Q: The target is a DUF393 domain-containing protein from Halobacteriales: MSDYPPRLVYDDECGFCTWCARVADDLGEFELVGFHELTPDQRARLPDDYETCAHLLTDDAVYDCGEAMEQAIARIHPAFDAAVEVLREVPGYPSLREKLYRWGADRRDWWGKIVRCDPPATD

The starting design is a 72-residue minibinder: GEPSRATRRVRELAAEFTRRLREARENPDDPDENAEEIHRFLKELVRIVDENPDDPEAAALAVVNLTLHLFA

Co-folded model of the target and the binder:
């Protein structure tokens, strides 16, 4: 039984979030899982407030919010993986990453007025 | 020091993206076209990095730009 690609969990009612997920899959190789497509096993791995951000599920780990986006970017290209490893050594980087991610994710409906794809779970 | 050719291209693309995002915020009537333009920009960033494997500055700059554009 082969492992499948990392699962990028995203808000499938959000046009901006849907666009982000599809771009990530085009740039790299991910399995896209909308919040409404989560299996019980997948859902059990996520925090109670999982709808507040994106997540990346691998066989060994769950990454949430800004770390999920960082780890998704790291999987797009080996040079990005190397760059992320260096960035993680900068003091304060993880905190800044999460603050920037939270600022952007809290405004996801607003971003969807500017940039979006048709979300799969709109109705 | 003097930035590489790849780094200059990444900076130019990022500046163009910033300008287009500002224009999209001021005129949000075409979010599908905005999405396609940004998607093309991000693909170009990845292509530049792939074609310049010996340029870690270009890769770091591309990660920053991808981070700014890939959040939800």
């Amino acid at each position: 039984m082969s492992d499948y690609p990392p699962r990028l969990v995203y808000d499938d009612e959000c046009g901006f979030c849907t666009w982000c997920a599809r771009v990530a899959d085009d740039l790299g190789e991910f399995e896209l899982v909308g919040f409404h497509e989560l299996t019980p096993d997948q859902r059990a791995r996520l925090p109670d407030d999982y709808e507040t951000c994106a997540h990346l599920l691998t066989d060994d780990a769950v990454y949430d919010c800004g770390e999920a986006m960082e780890q998704a970017i790291a999987r797009i290209h080996p040079a990005f993986d190397a760059a992320v490893e260096v960035l993680r050594e900068v003091p304060g980087y993880p905190s800044l990453r999460e603050k920037l991610y939270r600022w952007g994710a809290d405004r996801r409906d607003w971003w969807g007025k500017i940039v979006r794809c048709d979300p799969p779970a709109t109705d | 020091g003097e930035p590489s050719r790849a780094t200059r291209r990444v900076r130019e693309l990022a500046a163009e993206f910033t300008r287009r995002l500002r224009e999209a915020r001021e005129n949000p009537d075409d979010p599908d076209e905005n999405a396609e333009e940004i998607h093309r920009f991000l693909k170009e960033l990845v292509r530049i990095v792939d074609e310049n494997p010996d340029d870690p500055e270009a890769a770091a700059l591309a990660v920053v730009n991808l981070t700014l554009h890939l959040f939800a």

Where do the two meet?

A: Binder helix 2 lies along target W19, V23 and L27, makes polar contacts with D26 and H77, and reaches the loop around I114. Helix 3 covers target I73, A79 and F80, and the binder's tail reaches Y101. All structures and binding outcomes here are computed predictions, not measurements. Each variant is compared with the parent, meaning the best design so far.

Q: Binder H69, in helix 3, only grazes target F16 and W19. After H69Y, how well does the design bind?

A: Probably about as well as before, so the parent stays. Tyrosine merely brushes W19, and its larger ring apparently buries little extra surface.

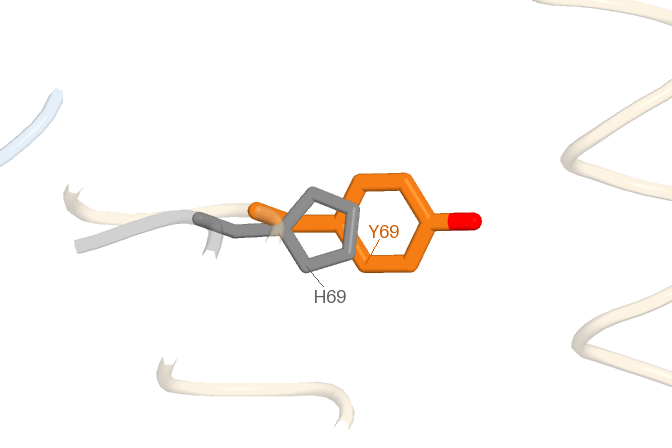
Binder replacement H69Y, with the old side chain gray and the new one orange; target residues, otherwise blue, are too distant to be drawn. The close-ups each come from a single predicted structure, whose polar contacts are dashed; the discussion ignores those that don't recur across predictions.

Q: Gain, loss or no change from H39K/V46I/T67V?

A: Binder H39 touches target V23 and hydrogen-bonds to D26, V46 sits against L27, I76 and F80, and T67 skims I73. The prediction is a loss. No reliable bound arrangement emerges, so contacts cannot explain it. Lysine may fit less well than histidine, or isoleucine may crowd the patch.

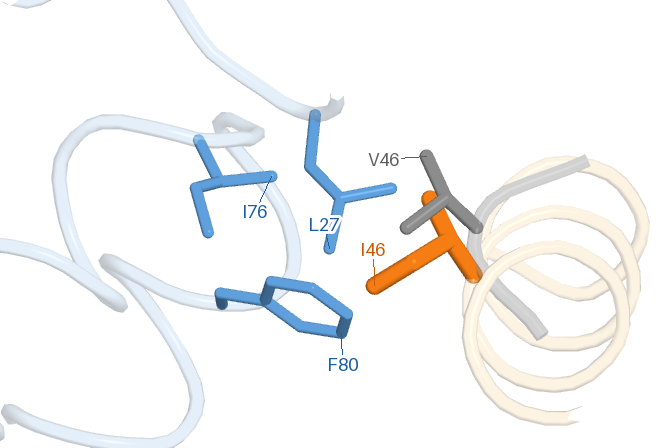
Binder V46I beside target L27, I76 and F80.

Q: I'm tempted to drop K43R/A60L/L70A from the panel. Would that mean missing a better binder?

A: Binder K43 forms a salt bridge with target D26 and touches L27; A60 grazes A83, and L70 grazes C20, V23, M69 and I73. You would miss nothing, as predicted binding is about the same. Arginine keeps lysine's contacts, L60 meets target A83 and L87, and A70 rests on M69. The replacements could be individually neutral or cancel out.

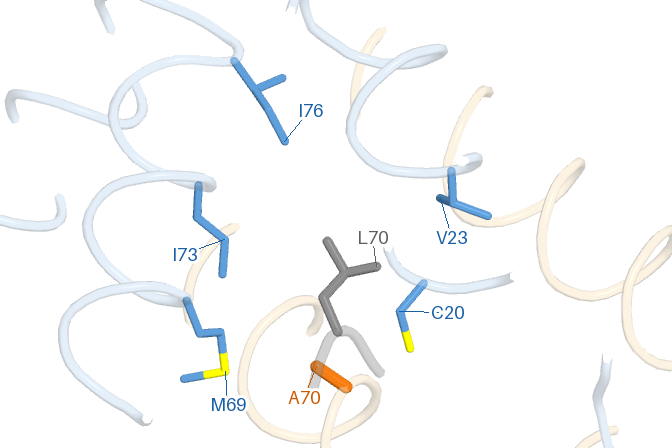
Binder L70A among target C20, V23, M69, I73 and I76.

Q: Binder L42, in helix 2, leans on target W19. Is it true that L42M would leave binding unaffected?

A: Yes, essentially unaffected in the prediction, so leucine stays. Methionine meets the same tryptophan, suggesting that either medium-sized hydrophobic side chain can cover the ring.

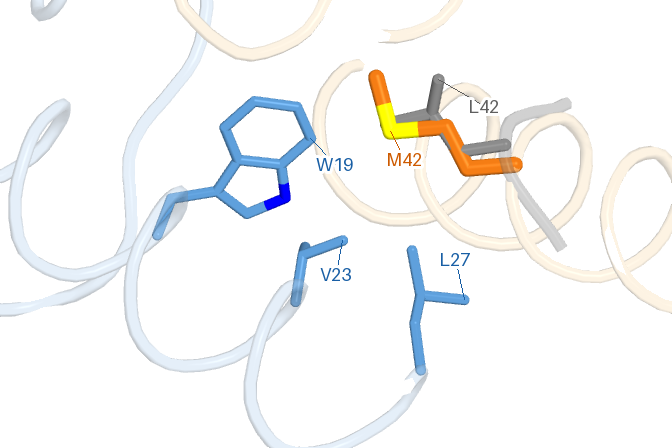
Binder L42M with target W19, V23 and L27.

Q: Where does A24E/H39F/L42D land relative to the parent?

A: Binder A24, in helix 1, brushes target I114, while H39 contacts V23 and D26, and L42 covers W19. The variant is predicted to land below the parent, with no dependable pose. Phenylalanine cannot hydrogen-bond to D26, and burying aspartate against W19 should be costly, but the blame cannot be divided.

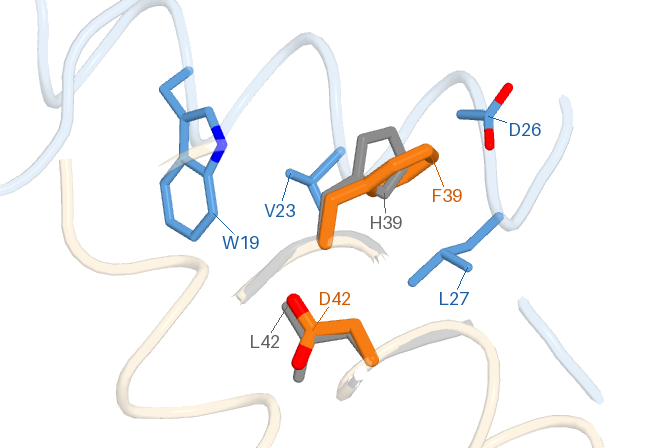
Binder H39F/L42D near target W19, V23, D26 and L27.

Q: Would V46F/L70Y bind better or worse than the parent?

A: Binder V46 nestles among target L27, I76 and F80, and L70, in the tail, lightly touches the patch around M69. The variant is expected to bind worse. Its placement is uncertain, though one or both aromatic rings may be too bulky for the space.

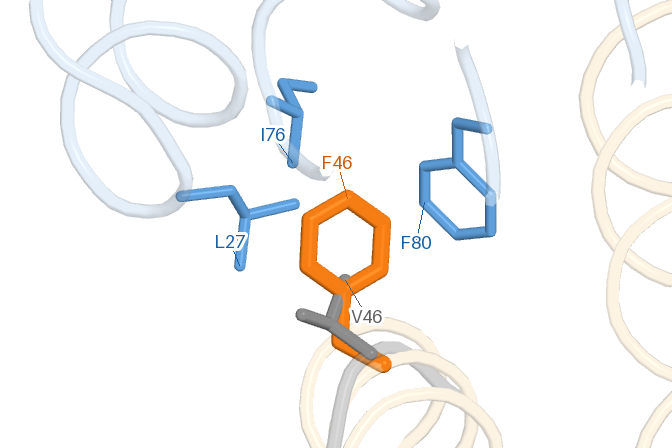
Binder V46F facing target L27, I76 and F80.

Q: Binder R25, in helix 1, lies against target W110 and I114, and I38, in helix 2, against W19 and V115. After R25L/I38R, how well does the design bind?

A: Probably less well than before. There is no trustworthy structure to read contacts from. A charge between the nonpolar W19 and V115 is a plausible cause, although the two replacements are not separated.

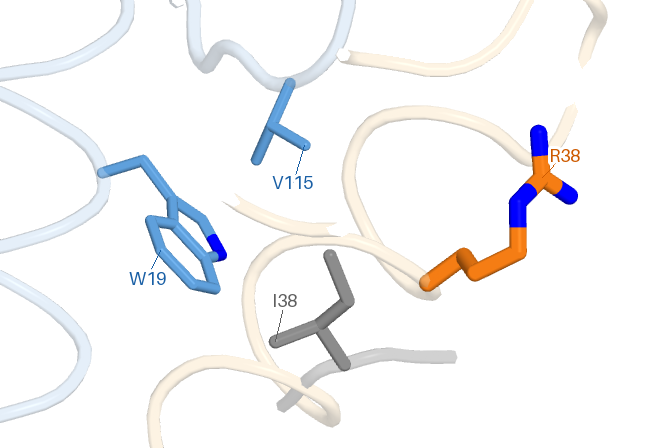
Binder I38R, laid onto the parent's pose, with target W19 and V115.

Q: In the binder's tail, F71 rests on target Y101. Gain, loss or no change from F71Q?

A: A large predicted gain, and this becomes the parent. Glutamine hydrogen-bonds to the backbone of target Y101, while its own backbone bonds to that of A105. This spot seems to offer backbone polar groups, which an amide can satisfy and a phenyl ring cannot.

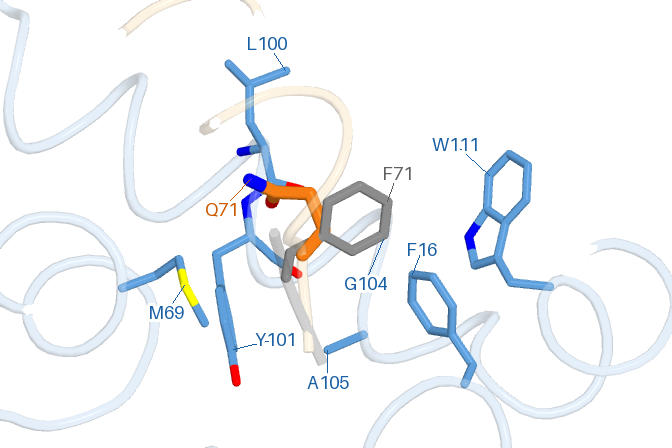
Binder F71Q with nearby target residues including L100, Y101, G104 and A105.

Q: Would leaving out P31H/I38M mean missing a better binder?

A: Binder P31, at the start of helix 2, touches target I114 and R116, and I38 touches W19 and V115. Yes, keep it: it is predicted to bind better and becomes the parent. H31 hydrogen-bonds to target R116, and M38 keeps isoleucine's partners. Elsewhere, binder L42 gains contact with W19 as A35 loses it, and binder A72 picks up C20 and a backbone hydrogen bond to Y101. Flexible methionine may let the helix settle, but either replacement could be responsible.

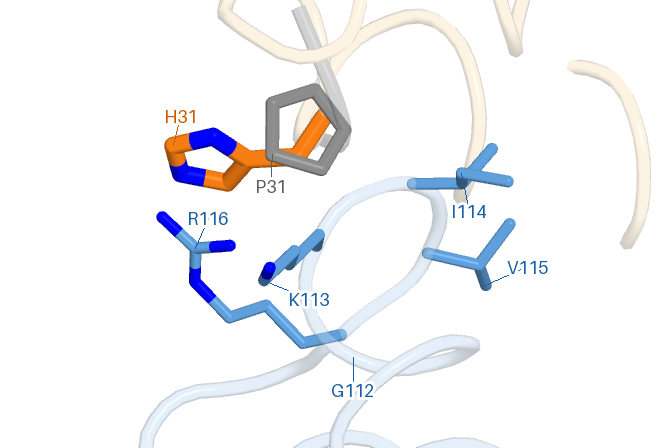
Binder P31H beside the target loop from G112 to R116.

Q: Binder N34 touches target I114 and hydrogen-bonds to its backbone, and binder A59 sits on A79. Is it true that N34S/A59G would leave binding unaffected?

A: No, predicted binding drops sharply, and no convincing pose remains. Serine may be too short for that hydrogen bond, while glycine removes a packing methyl group and tends to loosen helices. Either or both could matter.

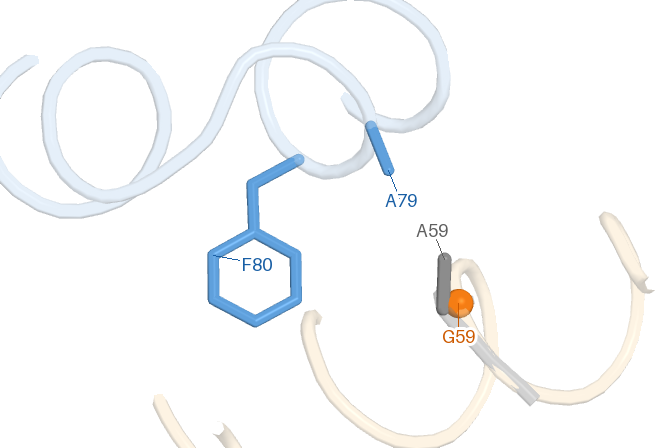
Binder A59G opposite target A79 and F80.

Q: Where does A35F/A72I land relative to the parent?

A: The backbone of binder A35 hydrogen-bonds to target W19. The binder's terminal A72 tucks against F16, C17 and C20, with a backbone bond to Y101. The prediction puts the variant below the parent. F35 touches target W19, V115 and C117, and I72 reaches L8, C20 and A54, but binder Q71 loses its bond to Y101, and L42 and L70 leave W19. The added bulk seems to displace useful contacts.

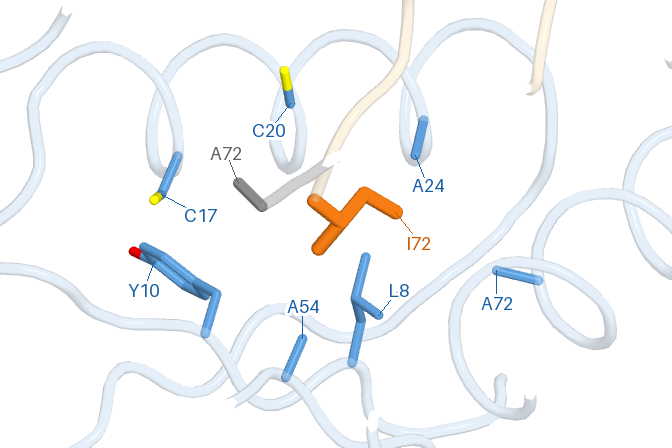
Binder A72I amid target residues including L8, C17, C20 and A54.

Q: Would A72Y alone, replacing that alanine against target F16, C17 and C20, bind better or worse than the parent?

A: Worse, by the prediction. Tyrosine touches target D11, C17, T52, C53, Y101, A105 and R108, and hydrogen-bonds to the backbone of E51. Those contacts do not explain the decline; perhaps accommodating the ring costs more than they return.

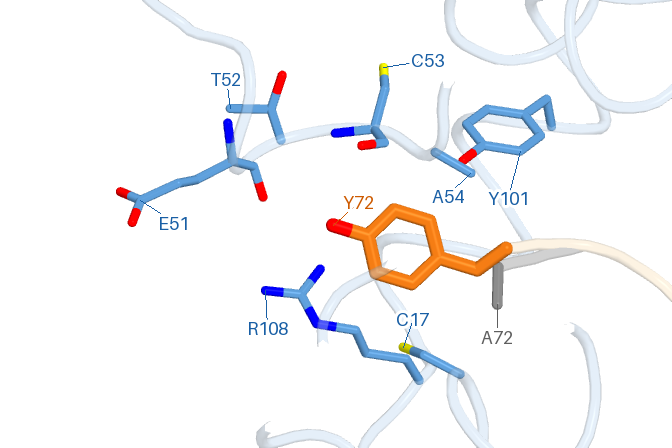
Binder A72Y with target C17, E51, T52, C53, A54, Y101 and R108.

Q: Binder R25 lies on target W110 and I114, H31 bonds to R116, and T67, in helix 3, skims I73. After R25A/H31P/T67Q, how well does the design bind?

A: Probably better than before, making it the parent. Q67 presses against target I73 and hydrogen-bonds to Y93, P31 again touches I114 and R116, and A25 only grazes I114. Binder A35 regains packing against W19, while the tail trades C20 and its Y101 bonds for packing against A105. Glutamine's longer reach is an appealing explanation, though not isolated. Histidine at 31 is evidently dispensable.

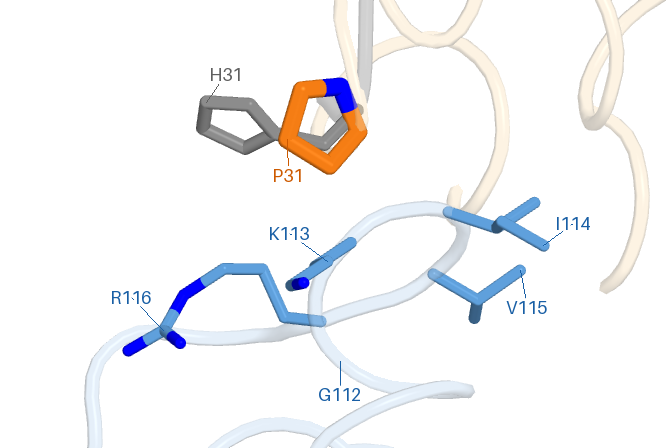
Binder H31P next to target G112, K113, I114, V115 and R116.

Q: Binder A35 now rests on target W19, and binder A72 on F16, C17 and A105. Gain, loss or no change from A35E/A72W?

A: A large computed loss. E35 touches target W19 and C117, and W72 touches C17, A54 and M69. Binder Q71 loses its backbone bond to A105, and P31 leaves I114. Bulk at 72 again looks disruptive, and a partly buried glutamate may add to the cost.

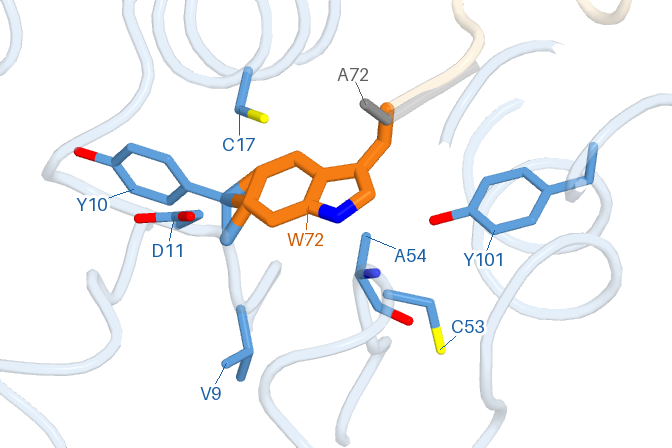
Binder A72W among target residues including C17, C53, A54 and Y101.

Q: Binder A25 just brushes target I114, and binder E26 has no lasting target contact. If I drop A25R/E26V, do I miss a better binder?

A: No, drop it; predicted binding declines. R25 meets target I114, V26 makes no stable contact, and binder A35 loses its packing against W19. The cause is unclear, though valine's poor helix propensity might unsettle helix 1.

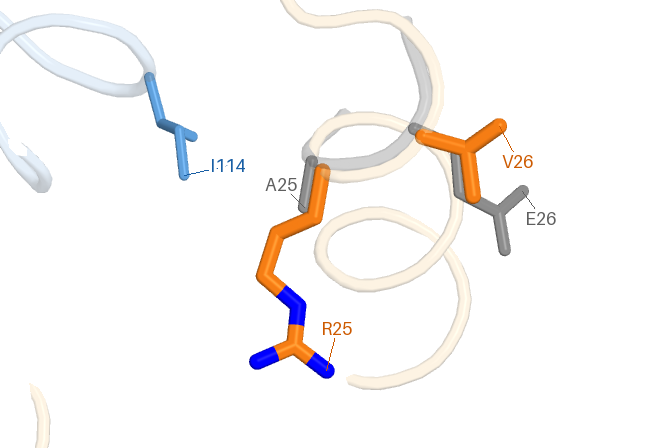
Binder A25R/E26V with target I114.

Q: Binder Q67 touches target I73 and hydrogen-bonds to Y93. Is it true that Q67K would leave binding unaffected?

A: No, binding is expected to drop. Lysine keeps both interactions and adds a salt bridge to target E70, so the contacts give no explanation. Possibly the bridge fails to repay the cost of stripping water from the charge.

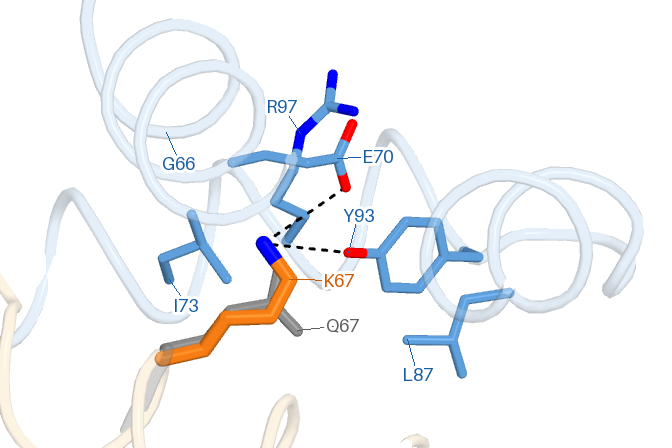
Binder Q67K near target residues including E70, I73 and Y93.

Q: Binder F17, in helix 1, has no persistent target contact, and L66, in helix 3, sits against target I73 and F80. Where does F17A/L66M land relative to the parent?

A: Above it in the prediction, so both replacements carry forward. M66 keeps the same partners, A17 stays off the interface, and binder V63 gains target L87. Methionine may mold better to the patch, or removing phenylalanine may let the helices shift.

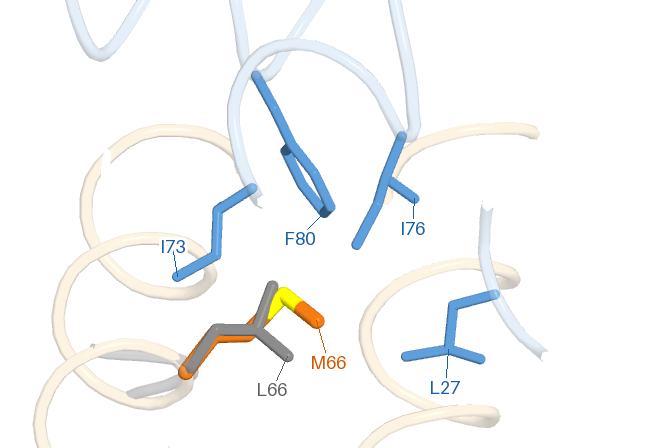
Binder L66M against target L27, I73, I76 and F80.

Q: Which design comes out best overall?

A: The one carrying F17A/R25A/I38M/L66M/T67Q/F71Q, which has a confidently modelled interface and is predicted to bind far better than the start: GEPSRATRRVRELAAEATRRLREAAENPDDPDENAEEMHRFLKELVRIVDENPDDPEAAALAVVNMQLHLQA

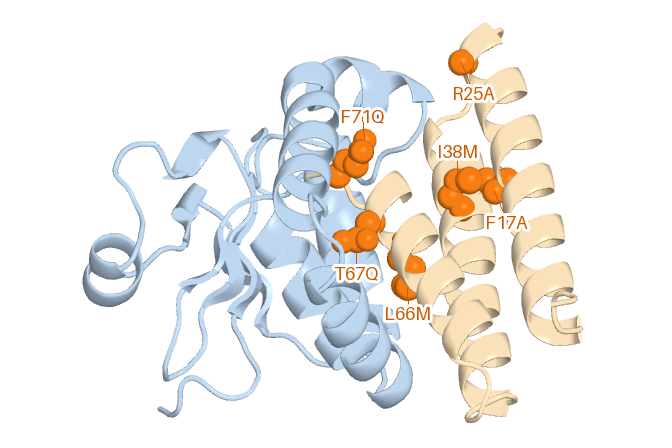
The whole final complex, with the target pale blue, the binder pale orange and side chains that differ from the start as orange spheres.

Q: What does this target want from a binder?

A: The predictions favor moderately sized hydrophobic side chains over two patches. Binder M38 and L42 cover target W19, while V46, V49, A62, V63 and M66 surround target F80. Methionine serves about as well as leucine at 42.

Around these, they favor well-placed polar groups: binder N34 to the backbone of target I114, H39 and a positive residue at 43 to D26, D50 to H77, and neutral Q67 to Y93. The clearest single preference is glutamine at 71, which in the final design bonds to the target backbone at L100 and A105.

They favor keeping alanine at binder 72, and perhaps 35, and disfavor lysine at 67. With less certainty, since these changes come in combinations, they argue against charges at 38 or 42, aromatic bulk at 46 or 70, and shortening 34 or 59. Extra contacts alone do not ensure better predicted binding.